Designing a minibinder for a Bacteroides papain-like protease

The starting design is an 85-residue minibinder set against a papain-like cysteine protease family protein from Bacteroides, possibly a single domain of it.

Target: MAAVNVRFESCHAQQQNENWCWAACVEMVLKYQNVNISQKEIVERAFGADGNVTANGADIVRAASGWYYNGTYINAKQEHLKSVTSMIDDLAYHYPIIIGLKDGYQGDIGHAYVLTHIYYRIDVSGNVSPFKVVLIDPWITGDQEKVIDWNDFYKRITTIVHVYRVEY

Starting design: MKKIKRISFSEFVSLVAANKITIEQEEVEGKGTKVTATRKDGSSKSEAYITPPKNDKVAEPKPIFKNKDGLVLLISSNGQFIRRD

The binder's first helix lays Phe9, Phe12, Val13 and Val16 against target Ile122, while its first strand pairs with that residue's backbone. Binder Gln80 and Phe81 meet the target helix around Ala92. All structures, gains, losses and ties here are calculated, not measured. Each step alters the reference, the best design so far. Replaced residues are always the binder's, and their contact partners the target's.

Step 1. Arg6 rests on Tyr93, Ala17 grazes the Val124–Gly126 loop, and Thr33 contacts Met1 and Tyr119. How does Arg6Thr/Ala17Ile/Thr33Ile fare?

Result: It comes out behind in the prediction. Thr6 and Ile33 keep the old partners and Ile17 reaches Ser125 and Gly126, but binder Val13 loses Ile122 and Val128. Extra bulk at 17 may displace the helix.

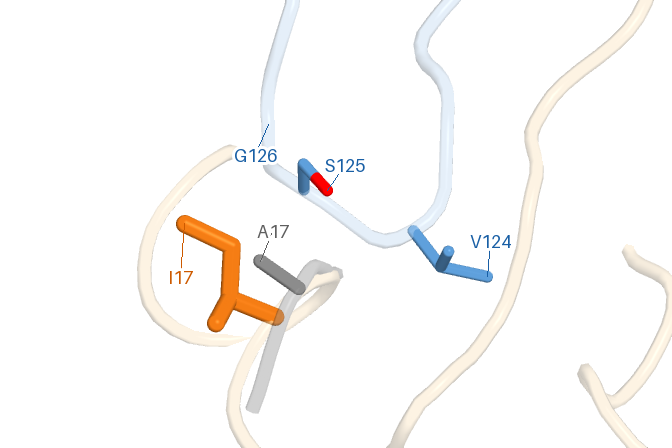
Ala17Ile beside Val124, Ser125 and Gly126, with the old side chain gray, the new orange and target residues blue. These views use one predicted model apiece and draw its polar contacts as dashes; only those that persist from model to model count as bonds in the text.

Step 2. Phe9 nestles among Thr85, Ile88, Tyr120, Ile122 and Val128, Glu27 hydrogen-bonds to Tyr119, and Asp56 skims Asn5 and Arg7. What follows from Phe9Val/Glu27Asp/Asp56Ser?

Result: The calculation strongly disfavors it and cannot place the binder reliably. Valine may be too small for the largely hydrophobic pocket.

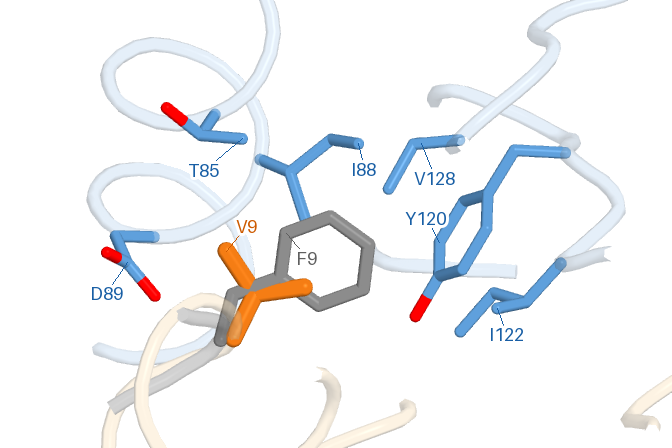
Phe9Val with target Thr85, Ile88, Tyr120, Ile122 and Val128.

Step 3. Gln25 lies against Phe131 and hydrogen-bonds to the backbones of Met1 and Tyr120. With the pocket and loop positions also changed, what does Phe9Tyr/Ala17Phe/Gln25Leu do?

Result: Predicted affinity decreases sharply, and the binding mode is uncertain. Leucine's side chain cannot make those hydrogen bonds, and either new ring could crowd its surroundings.

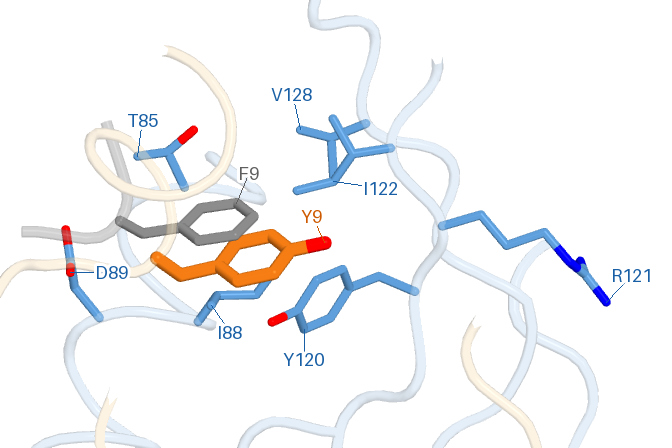
Phe9Tyr, overlaid on the earlier design's pose, near target Ile88, Tyr120 and Ile122.

Step 4. Ile23 pairs with Ile122, Gln80 contacts Ala92, Tyr93 and His94, and Phe81 covers Ile88, Ala92 and Tyr120. How does Ile23Met/Gln80Trp/Phe81Met compare?

Result: It is predicted to stabilize the complex greatly and becomes the reference. Met23 keeps the pairing, while Met81 has no lasting contact. Trp80 takes over Ile88 and Ala92, reaches Asp89 and hydrogen-bonds to Tyr120. An indole, offering both a broad nonpolar face and a donor, plausibly suits this patch. Binder Pro53 also gains a backbone bond with target Val6.

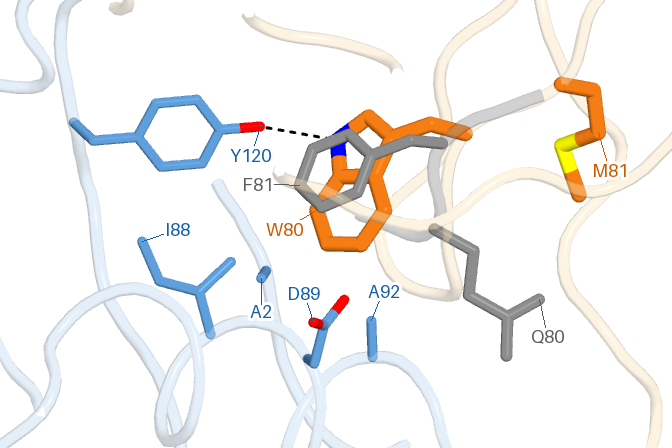
Gln80Trp/Phe81Met near target Ile88, Ala92 and Tyr120, with the old binder overlaid on the new pose.

Step 5. Arg6 now hydrogen-bonds to Ala92 and Tyr93, Phe12 leans on Ile122, and Val58 brushes His94. Where does Arg6Trp/Phe12Val/Val58Leu land?

Result: Far behind in the prediction. Trp6 touches Tyr93 without those hydrogen bonds, Val12 hardly reaches Ile122, and Leu58 finds no steady partner. Both polar and hydrophobic losses probably contribute.

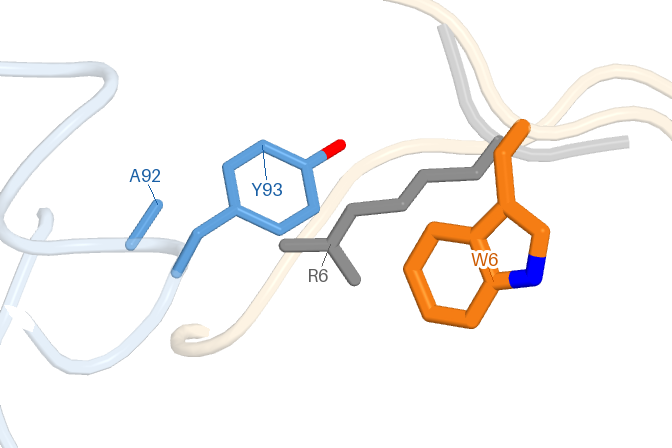
Arg6Trp beside target Ala92 and Tyr93.

Step 6. Ser10 and Ile75 lightly touch Thr85 and Tyr120 respectively, and Lys40 lies on Val124. What is the effect of Ser10Asp/Lys40His/Ile75Glu?

Result: It is heavily disfavored by the calculation. Asp10 and His40 keep similar contacts, and Glu75 adds hydrogen bonds to Met1 and Tyr120, but binder Arg6, Phe9 and Val13 each lose an interaction. The new bonds may not repay the cost of partly burying a charge.

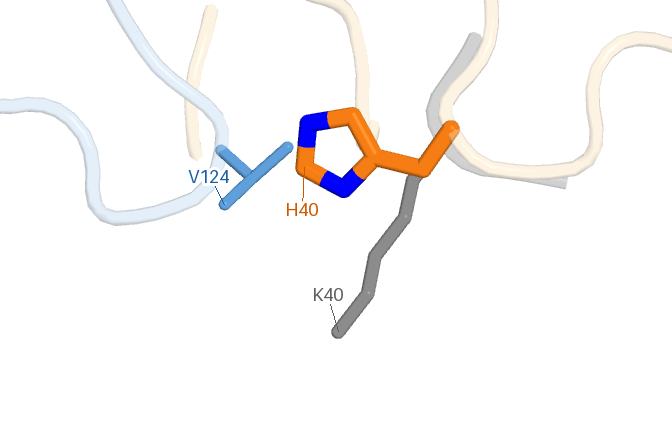
Lys40His beside target Val124.

Step 7. Asn55 makes a backbone hydrogen bond to Asn5, Asp56 a salt bridge to Arg7, and Ser77 a backbone pairing with Ala3 beside Met1. What happens with Asn55Glu/Asp56Glu/Ser77Glu?

Result: Predicted affinity decreases steeply, and no dependable arrangement emerges. Longer, charged side chains may disrupt the close fit around the target's N-terminal segment.

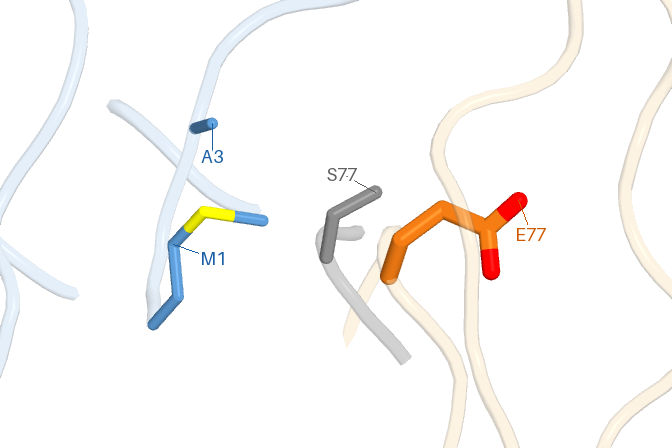
Ser77Glu near target Met1 and Ala3.

Step 8. Phe9 occupies its pocket, while Ala17 and Ile21 only skirt the region around Val124. How is Phe9Trp/Ala17Leu/Ile21Leu judged?

Result: It is far inferior by the score, with the binder's placement unresolved. Tryptophan may overfill the pocket, though Leu17 could also interfere.

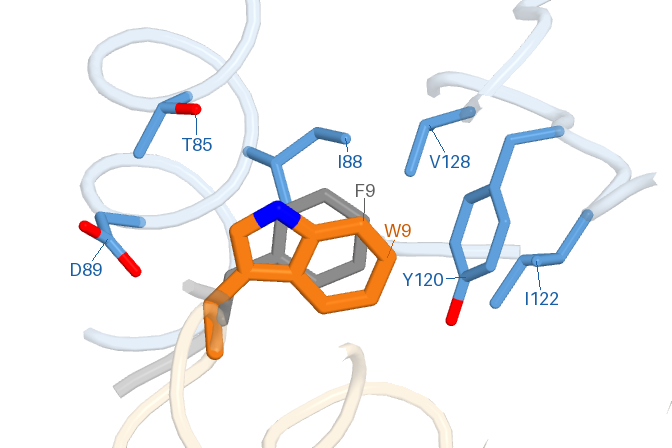
Phe9Trp among target Thr85, Ile88, Tyr120, Ile122 and Val128.

Step 9. Lys57 bonds to Asn5 through its backbone, while Asp56 holds Arg7 and Ser77 holds Ala3. What does Asp56Glu/Lys57Asp/Ser77Glu bring?

Result: It is predicted to destabilize the complex severely, again leaving the pose in doubt. The glutamates shared with step 7 are suspects, but neither is tested alone.

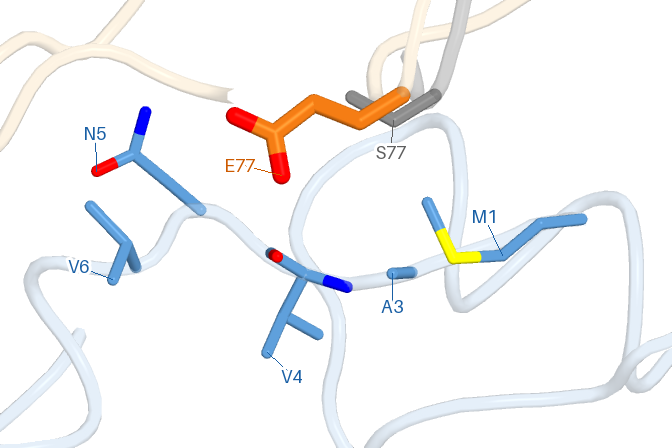
Ser77Glu along target Met1 through Val6.

Step 10. Glu27 hydrogen-bonds to Tyr119, and Ile50 and Ser77 both contact Met1. How does Glu27Gln/Ile50Met/Ser77Gln perform?

Result: It falls well behind in the prediction. Gln27 and Met50 retain only faint contact, and Gln77 keeps Met1 but loses the Ala3 pairing. Since neutral glutamine also fares poorly, length at 77 may matter apart from charge.

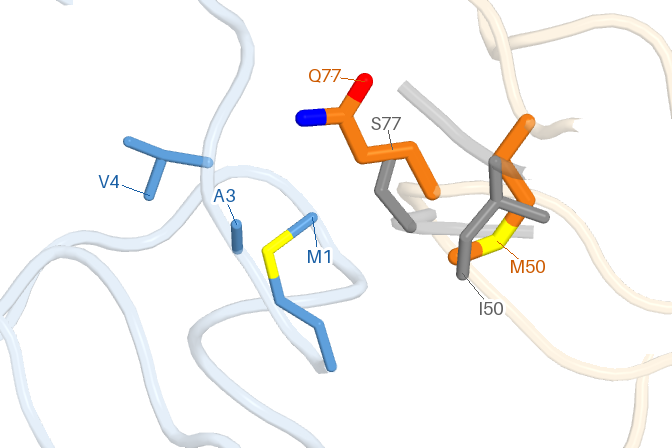
Ser77Gln/Ile50Met near target Met1, Ala3 and Val4.

Step 11. Phe9 sits in its pocket, Ser10 near Thr85, and Glu27 against Tyr119. What comes of Phe9Leu/Ser10Asp/Glu27Lys?

Result: The calculation disfavors it by a wide margin. Leu9 keeps Thr85, Ile88 and Val128 but loses Tyr120 and the backbone bond to Asp89. Asp10 remains peripheral, and Lys27 drops the Tyr119 hydrogen bond. Leucine seems only a partial substitute for the ring.

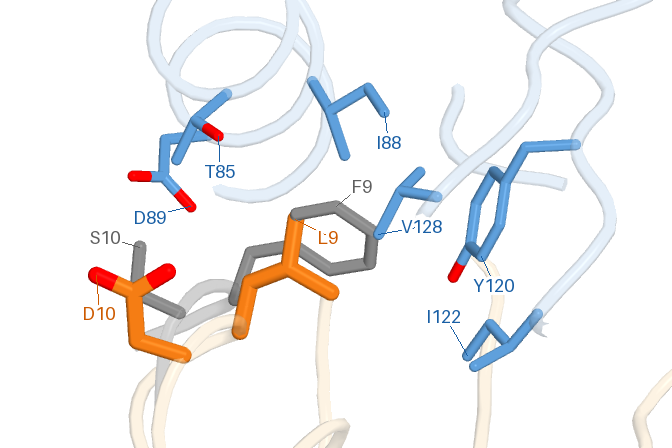
Phe9Leu/Ser10Asp with target Thr85, Ile88, Tyr120 and Val128.

Step 12. Met23 pairs with Ile122, Glu24 forms a salt bridge with Arg121, and Pro53 touches Asn5 while bonding to Val6. How does Met23Ile/Glu24Asp/Pro53Ala compare?

Result: Predicted affinity increases, making this the reference. The restored Ile23 keeps the pairing, Asp24 the salt bridge, and Ala53 the Val6 bond, without the Asn5 contact. Binder Phe9 regains Ile122, but other contacts disappear, so the gain has no clear structural explanation.

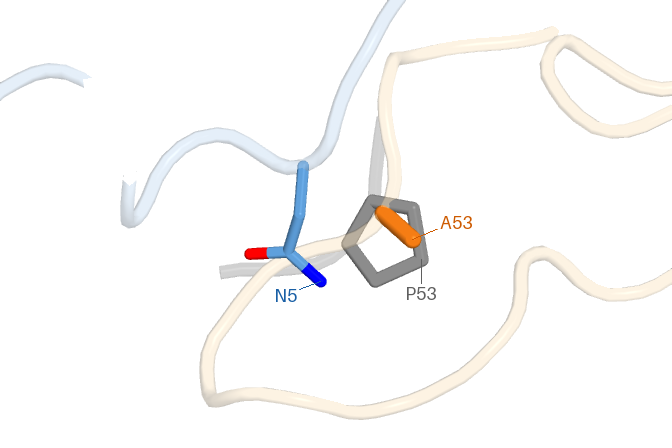
Pro53Ala beside target Asn5.

Step 13. Phe9 fills its pocket, Ala17 borders the Val124 loop, and Gly79 just reaches Ala92. What does Phe9Asn/Ala17Asn/Gly79Ile do?

Result: It is markedly inferior by the score and yields no trustworthy pose. Polar asparagine probably suits the pocket poorly, and isoleucine may not fit where glycine does.

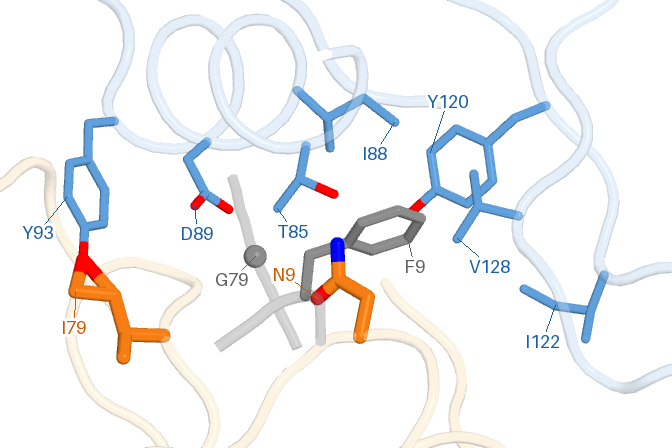
Phe9Asn/Gly79Ile near target Ile88, Tyr93, Tyr120 and Ile122.

Step 14. Phe9 is in its pocket, Gln25 bonds to the Met1 and Tyr120 backbones, and Lys40 meets Val124. How does Phe9Glu/Gln25Thr/Lys40Arg fare?

Result: A large destabilization is predicted, with no convincing placement. Burying glutamate among nonpolar groups is likely costly, and threonine may be too short for glutamine's bonds.

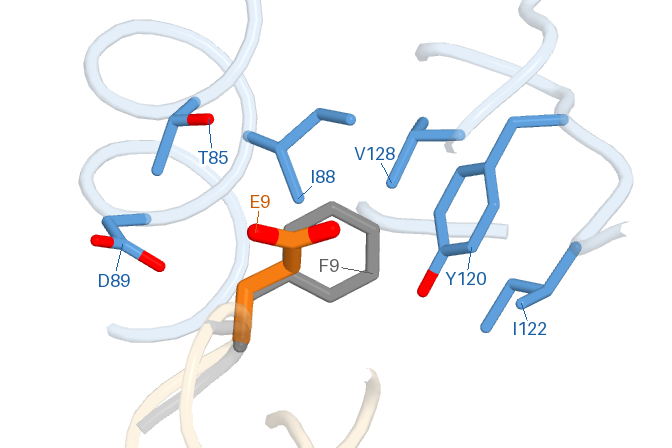
Phe9Glu among target Thr85, Ile88, Tyr120, Ile122 and Val128.

Step 15. Lys54 contacts Val6, Lys57 bonds to Asn5, and Val58 grazes His94. What follows from Lys54Arg/Lys57Arg/Val58Ala?

Result: The prediction is essentially level, and the reference stays. Arg54 keeps Val6, Arg57 only brushes Asn5, and Ala58 makes no persistent contact. These loop positions appear to tolerate modest changes that preserve charge.

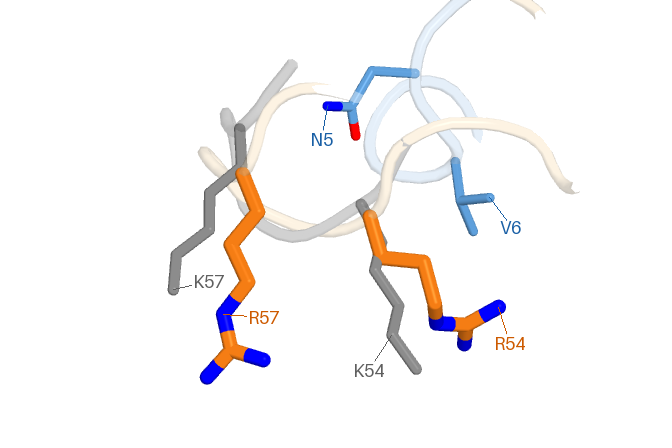
Lys54Arg/Lys57Arg beside target Asn5 and Val6.

The best design is that of step 12, carrying Glu24Asp/Pro53Ala/Gln80Trp/Phe81Met relative to the start. It comes out far ahead of the start in the prediction, with a confidently modelled interface.

Final design: MKKIKRISFSEFVSLVAANKITIDQEEVEGKGTKVTATRKDGSSKSEAYITPAKNDKVAEPKPIFKNKDGLVLLISSNGWMIRRD

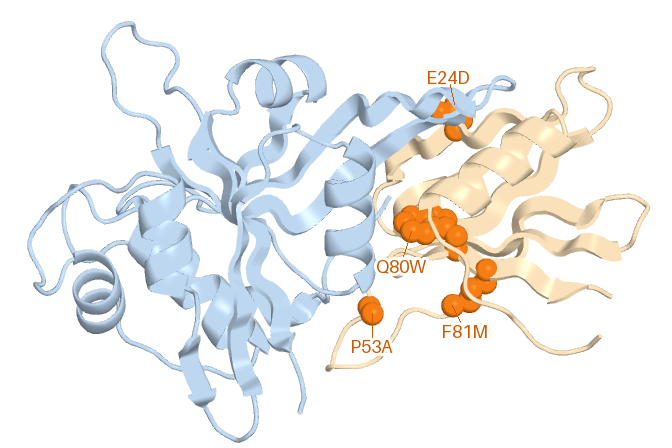
The final complex, with the target pale blue, the binder pale orange and side chains differing from the start as orange spheres.

What does this target want? Because replacements come in groups, individual roles are inferred. The predictions favor phenylalanine at binder position 9, in the pocket lined by target Ile88, Tyr120, Ile122 and Val128, supported by hydrophobic Phe12, Val13 and Val16. They favor tryptophan at 80, alongside Met81, to cover target Ile88 and Ala92 and bond to Tyr120. On the binder's first strand they favor a nonpolar residue at 23 paired with target Ile122, an acid at 24 facing Arg121, and glutamine at 25. Binder Arg6 holds target Tyr93, while Ala53, Asp56 and Ser77 hold the target's N-terminal segment.

The calculations argue against sets that replace binder Phe9 or Gln25, enlarge Ala17 or Ser77, remove the Glu27 hydrogen bond, or add acids at 10, 75 or in the 55–57 loop.